Engineer: The target is a HypC/HybG/HupF family hydrogenase formation chaperone from Ignisphaera aggregans, possibly just one domain of it.
Target sequence: MCLGVVGRVEEIMDMVAKVNIGGAIVEVINAIEDLAVGDLVIVHAGLAIEKISREGLIDNIVLFYDIQKYHYIANGYSEEEAARMALNDIVSYGAELGISVDEIISRISLSSRYEKYFGDKC
Starting nanobody, numbered sequentially along the chain: EVQLVESGGGLVQPGGSLRLSCTASGMDVREYYVGWYRQAPGNQRELAATIGINGKLVYADSVKGRFTISRDKNTVYLQMNSLKPEDTAVYYCHLLDITDVDNPKQYWGQGTQVTVSS
All structures and binding effects here are computed estimates, and only experiments could confirm them.
With the starting nanobody as the template, take Ile53Phe + Val58Ser, both in CDR2. Does this variant still hold onto the target as well as before?

Analyst: No, it is predicted to hold on far less well, so the template stays. In the template, Ile53 rests on the target's Asn88 and its backbone hydrogen-bonds to that residue, while Val58 sits against Ala95 and Glu96. With both mutations the model finds no placement it trusts. Ser58 is smaller and more polar than Val, which may cost contact with Ala95, but the pair can't be separated.

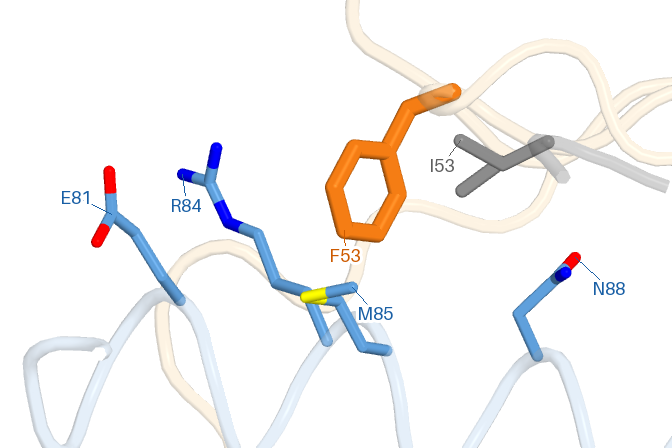
Close-up of Ile53Phe, old side chain gray and new one orange, with the target's Glu81, Arg84, Met85 and Asn88 in blue. Dashes in these pictures mark polar contacts in a single prediction; the description keeps to bonds found in a majority of the models.

Engineer: Next, Glu31Thr in CDR1 + Leu96Glu in CDR3. Tell me if that compromises binding.

Analyst: Yes, binding is predicted to be badly compromised, and the template is unchanged. Glu31 only grazes the target's Arg84. Leu96 is more deeply involved, nestling among Val91, Val101 and Ile105 on the target's helices. The variant has no dependable pose. A likely contributor is Glu96, which would bring a charge into a greasy patch.

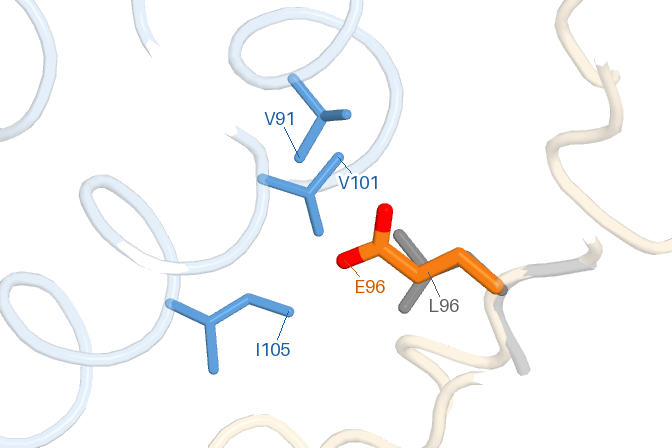
Close-up of Leu96Glu, laid onto the earlier design's pose, with the target's Val91, Val101 and Ile105.

Engineer: Three CDR3 mutations together: Leu96Tyr + Ile98Glu + Gln106Trp. Choose one label: beneficial, detrimental or neutral.

Analyst: Detrimental, and strongly so by prediction; the template stands. Leu96 loses its settled place against Val91, Val101 and Ile105. Ile98 had lain across Arg84, Leu87 and Asn88, and Gln106 had hydrogen-bonded to the target's Asp102. None of the replacements is placed reliably. Trp106 lacks the amide group of Gln, so it is probably a poorer partner for Asp102, though any of the three could be responsible.

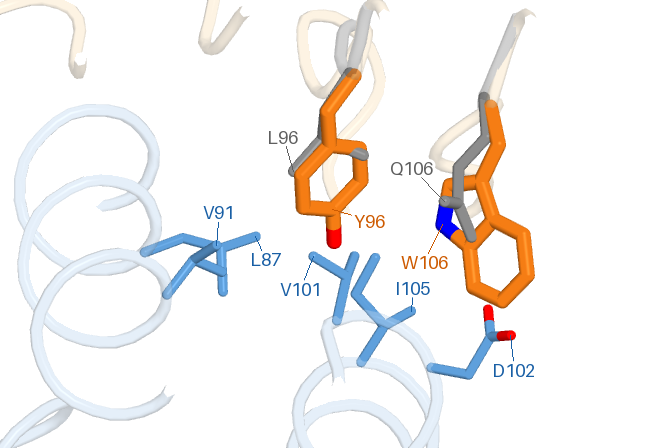
Close-up of Leu96Tyr and Gln106Trp, laid onto the earlier design's pose, with the target's Leu87, Val91, Val101, Asp102 and Ile105.

Engineer: Back in CDR2, consider Ile53Trp + Asn54Ser. Is complex formation with the target favoured or disfavoured?

Analyst: Strongly disfavoured, according to the prediction, so we keep the template. Ile53 contacts Asn88 through both side chain and backbone, and Asn54 hydrogen-bonds to Asn88 and Asp89. The model cannot say with confidence where Trp53 and Ser54 go. Trp is far bulkier than Ile and may not fit the same space, but Ser54 changed at the same time.

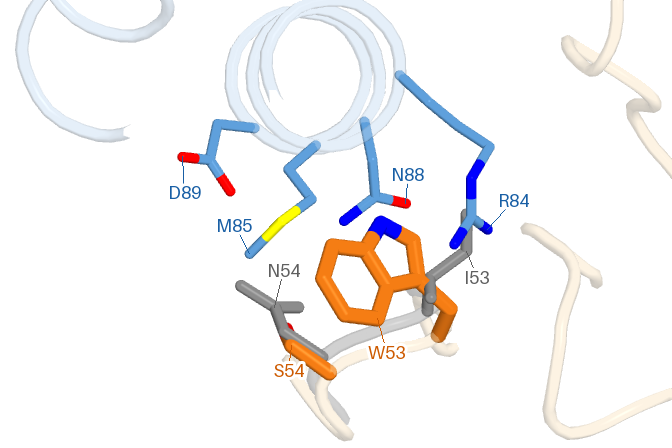
Close-up of Ile53Trp and Asn54Ser, laid onto the earlier design's pose, with the target's Arg84, Met85, Asn88 and Asp89.

Engineer: Would Leu96Ser + Val101Leu, both in CDR3, likely compromise the hold of the binder on the target?

Analyst: Yes, the prediction is a much weaker hold, and the template remains. Leu96 fills the area by Val91, Val101 and Ile105, while the binder's own Val101 presses on the target's Ala83, Arg84 and Leu87. The double mutant yields no trustworthy pose. Ser96 offers little greasy surface, a plausible part of the loss. Leu101 stays greasy but is larger, and its share is unknown.

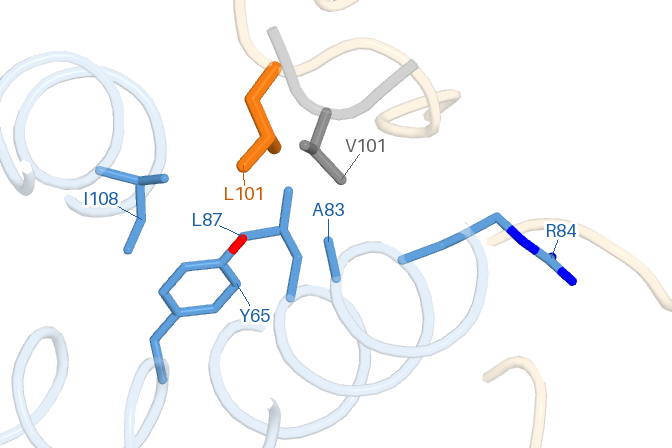
Close-up of Val101Leu, laid onto the earlier design's pose, with the target's Tyr65, Ala83, Arg84, Leu87 and Ile108.

Engineer: Now Gly52Gln in CDR2 + Leu96Tyr + Gln106Leu in CDR3. Would this leave the binder binding the target any differently from the template?

Analyst: Yes, far more weakly by prediction, so nothing is carried forward. Gly52 makes only slight contact with Asn88, Leu96 holds its greasy patch, and Gln106 hydrogen-bonds to Asp102. Afterwards the binder's position is uncertain. A Leu side chain cannot hydrogen-bond to Asp102, which may matter, but the other two mutations are not ruled out.

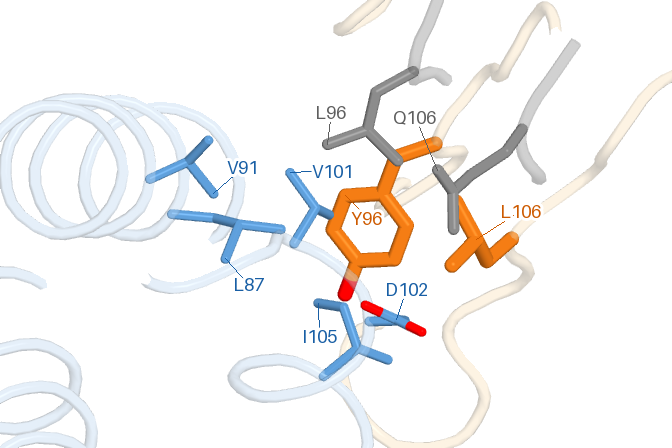
Close-up of Leu96Tyr and Gln106Leu, with the target's Leu87, Val91, Val101, Asp102 and Ile105.

Engineer: Here is Tyr33Ile in CDR1 + Gly55Asp + Leu57Ile in CDR2. Does the variant still hold onto the target as well as before?

Analyst: Yes, and it is predicted to do better, so this candidate becomes the template. Tyr33 had leaned on Val91 and Ser92; Ile33 leans on Asn88 and Val91 instead. Positions 55 and 57 have no lasting contact with the target before or after. Lys56 now lies near the target's Arg8, a like-charge pairing that should not help. Greasy Ile33 beside Val91 may explain some of the gain, but the three mutations arrive together.

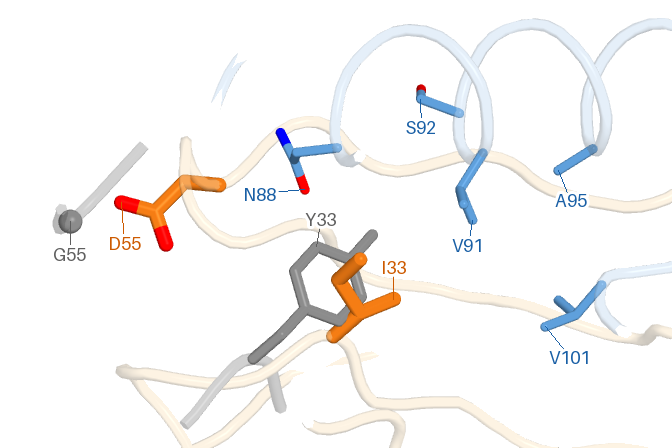
Close-up of Tyr33Ile and Gly55Asp, with the target's Asn88, Val91, Ser92, Ala95 and Val101.

Engineer: On the new template, Gly52Ala in CDR2 + Val101Thr in CDR3. Tell me if it compromises binding.

Analyst: Yes, severely, the prediction says, and the template is kept. Gly52 touches Asn88 only lightly, whereas Val101 rests on Ala83, Arg84 and Leu87. The variant's pose is too uncertain to read contacts from. Thr is close to Val in size but carries a polar hydroxyl, perhaps a poorer match for Ala83 and Leu87. The Ala52 contribution can't be told apart.

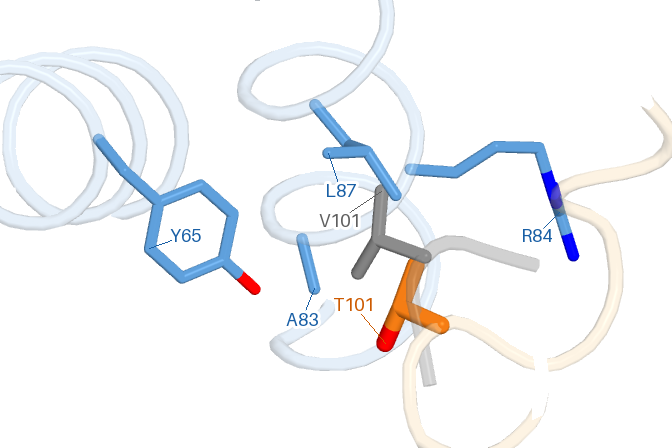
Close-up of Val101Thr, with the target's Tyr65, Ala83, Arg84 and Leu87.

Engineer: Val101Thr again, this time with Ile53Tyr in CDR2. Beneficial, detrimental or neutral?

Analyst: Detrimental, with a large predicted loss; the template holds. Ile53 supplies the side-chain and backbone contacts to Asn88, and Val101 covers Ala83, Arg84 and Leu87. Neither new residue ends up in a position the model trusts. Thr101 now appears in two failing pairs, which casts suspicion on its added polarity without proving the point, since Tyr53 could also be to blame.

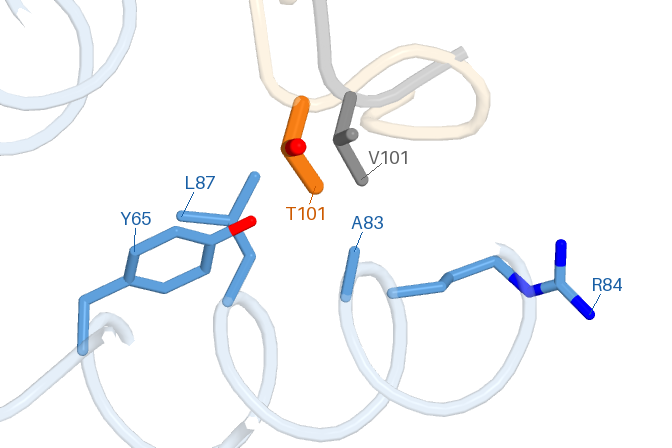
Close-up of Val101Thr, laid onto the earlier design's pose, with the target's Tyr65, Ala83, Arg84 and Leu87.

Engineer: Ile53Leu in CDR2 + Thr99Ile in CDR3. Is complex formation with the target favoured or disfavoured?

Analyst: Disfavoured, and by a wide predicted margin, so the template stays. Yet Leu53 keeps both the backbone hydrogen bond and the side-chain contact with Asn88. Thr99 had brushed Arg84; Ile99 brushes Glu80 and Arg84. Lys56 also moves away from Arg8, which ought to relieve some repulsion. These contacts do not explain the loss.

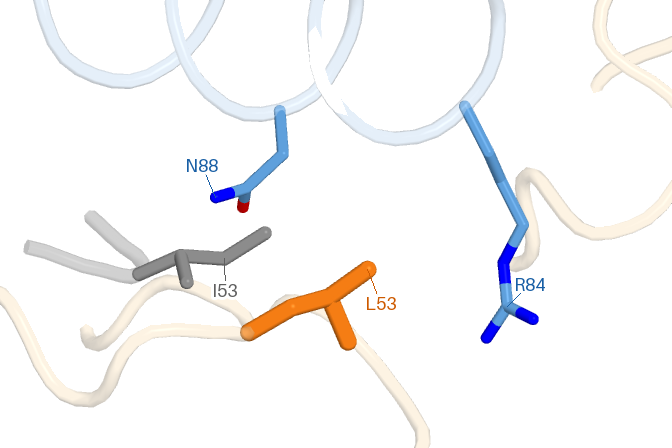
Close-up of Ile53Leu, with the target's Arg84 and Asn88.

Engineer: Two more in CDR2: Gly52Arg + Lys56His. Would they likely compromise the hold of the binder on the target?

Analyst: Yes, the hold is expected to be far weaker, and the template is retained. Gly52 sits lightly by Asn88. Lys56 forms a salt bridge with the target's Glu96, despite having Arg8 nearby. With Arg52 and His56, no pose stands out as reliable. His is usually less positively charged than Lys, so it may pair less well with Glu96, though bulky Arg52 is an equally open suspect.

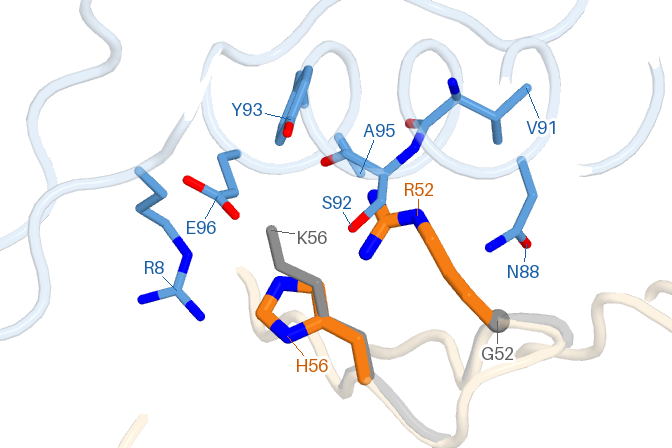
Close-up of Lys56His and Gly52Arg, laid onto the earlier design's pose, with the target's Arg8, Asn88, Val91, Ser92, Tyr93, Ala95 and Glu96.

Engineer: Lys56Ile in CDR2 + Leu96Ile + Thr99Gly in CDR3. Would this bind the target any differently from the template?

Analyst: Yes, much more weakly, if the prediction holds; the template is unchanged. Lys56 has its salt bridge with Glu96, Leu96 sits against Val91, Val101 and Ile105, and Thr99 skims Arg84. The triple mutant can't be placed with confidence. Ile56 has no charge to offer Glu96, a probable cost. Ile96 is still greasy but shaped differently from Leu, and its effect is not isolated.

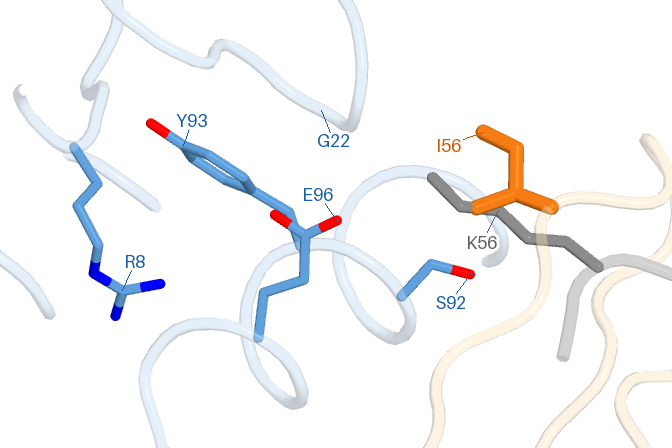
Close-up of Lys56Ile, with the target's Arg8, Gly22, Ser92, Tyr93 and Glu96.

Engineer: Ile53Phe returns, now with Pro104Ile in CDR3. Does the variant hold onto the target as well as before?

Analyst: No, it is predicted to hold on far less well, and we keep the template. On paper it gains contacts: Phe53 keeps its backbone hydrogen bond to Asn88 and spreads over Arg84, Met85 and Asn88, while Ile104 reaches Leu87 as well as Ile105. In exchange, the binder's Val101 loses Leu87, and Lys56 no longer sits near Arg8. The lost greasy contact may contribute, but it hardly accounts for so large a drop.

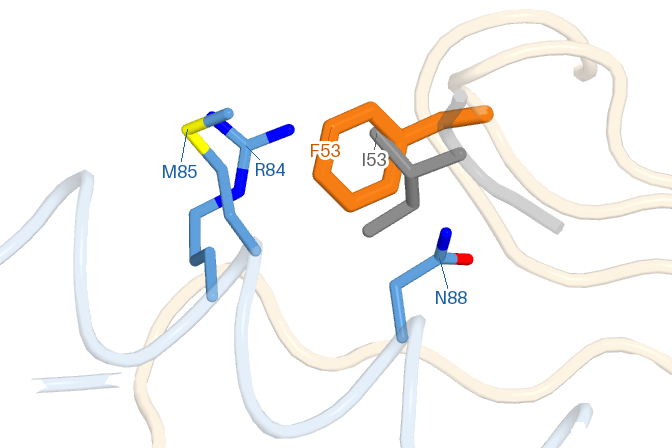
Close-up of Ile53Phe, with the old binder laid onto the new pose and the target's Arg84, Met85 and Asn88 drawn.

Engineer: Gly52Ala is back, paired with Asn54Asp, both in CDR2. Tell me if this compromises binding.

Analyst: It doesn't; binding is predicted to strengthen, and this candidate becomes the template. Ala52 makes light contact with Asn88 and Ser92, where Gly52 had only Asn88. Asp54 keeps the hydrogen bond to Asn88 but lies close to Asp89, another negative charge, and Lys56 gives up its salt bridge with Glu96. The contacts therefore don't explain the gain, and the two mutations can't be credited separately.

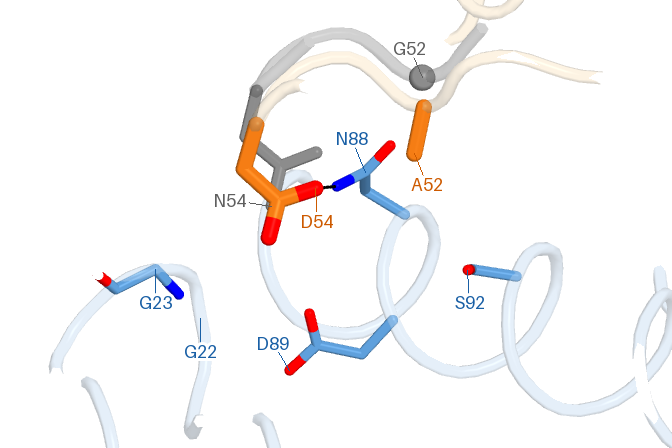
Close-up of Asn54Asp and Gly52Ala, with the target's Gly22, Gly23, Asn88, Asp89 and Ser92.

Engineer: From this template, Asp54Gly + Val58Phe in CDR2 + Ile98Tyr in CDR3. Which label: beneficial, detrimental or neutral?

Analyst: Detrimental, with a steep predicted fall; the template stays. Asp54 hydrogen-bonds to Asn88, Val58 sits on Ala95 and Glu96, and Ile98 covers Arg84, Leu87 and Asn88. The model settles on no pose for the replacements. Gly54 has no side chain with which to keep that hydrogen bond, one likely cost among three mixed changes.

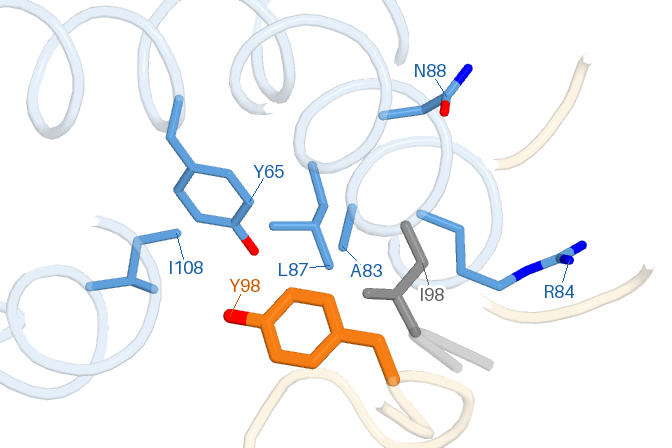
Close-up of Ile98Tyr, with the target's Tyr65, Ala83, Arg84, Leu87, Asn88 and Ile108.

Engineer: Ala52Thr + Val58Trp, both in CDR2. Is complex formation favoured or disfavoured?

Analyst: Strongly disfavoured in the prediction, so the template is kept. Ala52 lightly meets Asn88 and Ser92, and Val58 lies against Ala95 and Glu96. Once both change, the binding position becomes unclear. Trp is much larger than Val and may crowd that spot, though Thr52 also adds bulk.

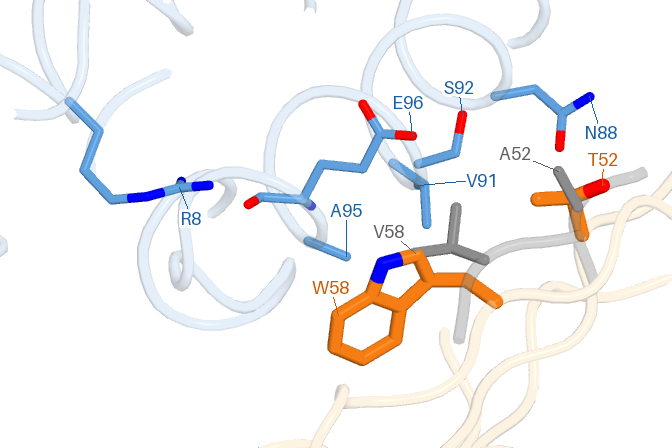
Close-up of Val58Trp and Ala52Thr, with the target's Arg8, Asn88, Val91, Ser92, Ala95 and Glu96.

Engineer: Would Thr99Arg + Val101Asn in CDR3 likely compromise the binder's hold?

Analyst: Yes, a far weaker hold is predicted, and the template remains. Thr99 just reaches Arg84, while Val101 rests on Ala83, Arg84 and Leu87. The mutant's pose cannot be relied on. Asn101 is polar where the target offers Ala83 and Leu87, a probable mismatch, but Arg99 would also bring positive charge near Arg84.

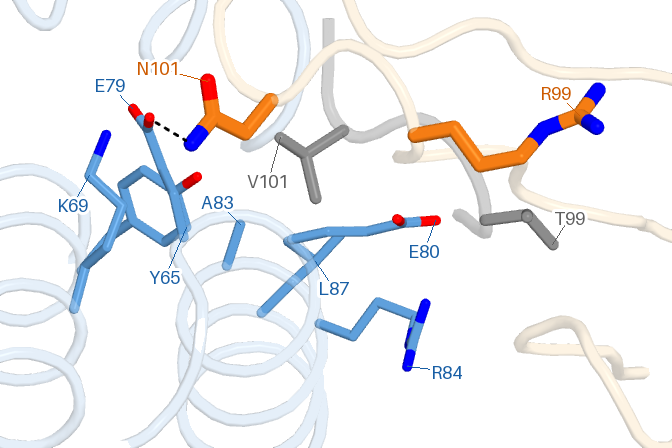
Close-up of Val101Asn and Thr99Arg, with the target's Tyr65, Lys69, Glu79, Glu80, Ala83, Arg84 and Leu87.

Engineer: Ile33Val in CDR1 + Asp102Asn + Pro104Leu in CDR3. Any difference from the template in binding the target?

Analyst: Yes, much weaker binding is predicted, and the template stands. Ile33 contacts Asn88 and Val91, the binder's Asp102 barely reaches Ser112, and Pro104 leans on Ile105. Afterwards no placement is dependable. Val33 is slightly smaller than Ile and may cover less of Val91, but that seems modest beside the size of the loss, which the old contacts don't explain.

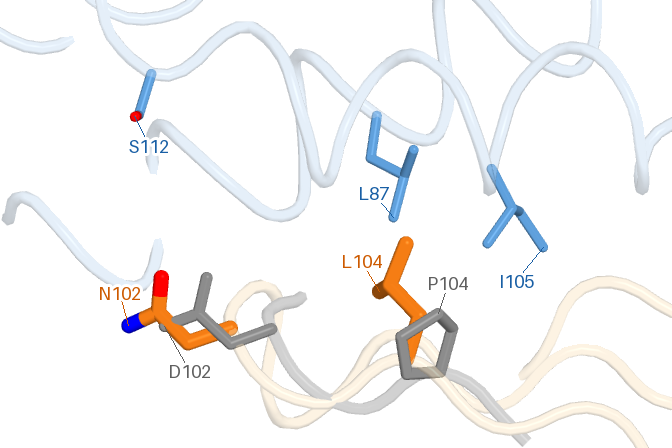
Close-up of Pro104Leu and Asp102Asn, with the target's Leu87, Ile105 and Ser112.

Engineer: Thr50Met in CDR2 + Ile98Tyr in CDR3. Does this variant still hold onto the target as well as before?

Analyst: No, it is predicted to hold on far less well, so the template is not replaced. Thr50 had only skimmed Ala95, whereas Met50 lies against Val91, Ser92 and Ala95. Tyr98 keeps Arg84 and Leu87 but loses Asn88. Elsewhere, Lys56 leaves Arg8 and pairs with Glu96, and the binder's His94 reaches the target's Val101. Against that, Leu96 loses Val91 and the binder's Val101 loses Leu87. Those greasy losses may outweigh the gains.

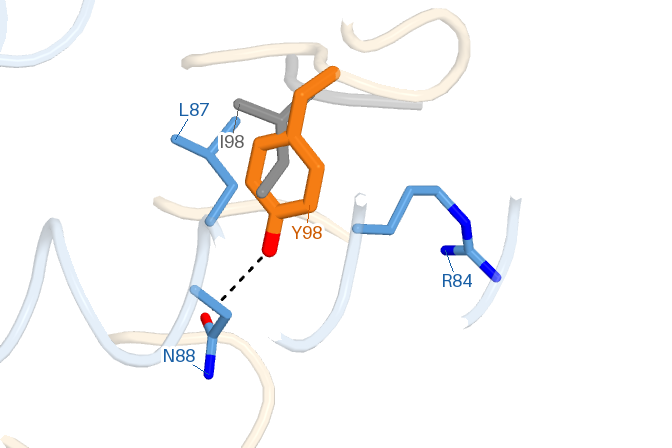
Close-up of Ile98Tyr, with the target's Arg84, Leu87 and Asn88.

Engineer: Which design stands as the overall best?

Analyst: The template carrying Tyr33Ile + Gly52Ala + Asn54Asp + Gly55Asp + Leu57Ile. It is predicted to bind far better than the starting nanobody.
Best design: EVQLVESGGGLVQPGGSLRLSCTASGMDVREYIVGWYRQAPGNQRELAATIAIDDKIVYADSVKGRFTISRDKNTVYLQMNSLKPEDTAVYYCHLLDITDVDNPKQYWGQGTQVTVSS

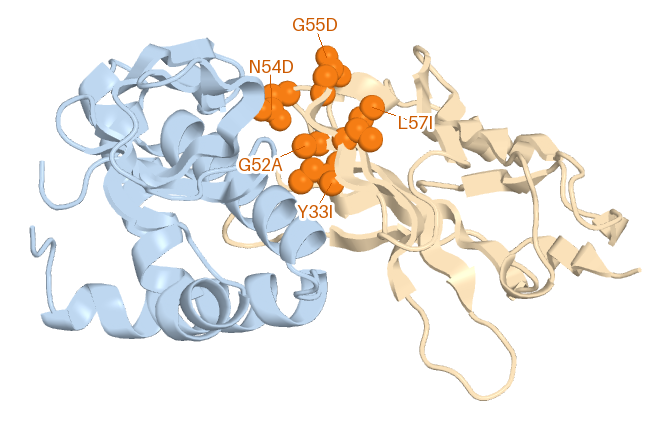
The whole final complex, target pale blue and binder pale orange, with the side chains that differ from the start as orange spheres.

Engineer: What does this target want from a binder?

Analyst: The predictions favor a greasy CDR3 surface against the target's helices. Leu96 serves Val91, Val101 and Ile105; Ile98 and Val101 cover the stretch from Ala83 to Asn88; Pro104 meets Ile105. Every replacement tried at these positions came with a large predicted loss, whether polar, charged or simply a different greasy shape. Each had company, so individual blame stays open.

In CDR2, the predictions favor keeping Ile53, whose backbone bonds to Asn88, and Val58 beside Ala95. Larger side chains failed at both, as did Leu53 and Ser58. Position 54 does best with a side chain that can hydrogen-bond to Asn88: Asn and Asp serve, while Ser and Gly appeared only in failures. Position 52 seems to need something small, since Gln, Arg and Thr all failed in combination; Ala failed once alongside Thr101 but belongs to the best design. Lys56 suits the acidic neighbourhood, pairing with Asp89 in the final model, and His and Ile did poorly there.

Ile33 looks preferable to Tyr beside Val91, and Gln106 is worth keeping for its hydrogen bond to Asp102. Asp55 and Ile57 came along with a gain, but their own value is unknown.

Above all, avoid polar or charged groups in the greasy patch, and don't trust added contacts alone: Phe53 and Met50 both gained some in variants predicted to bind far worse.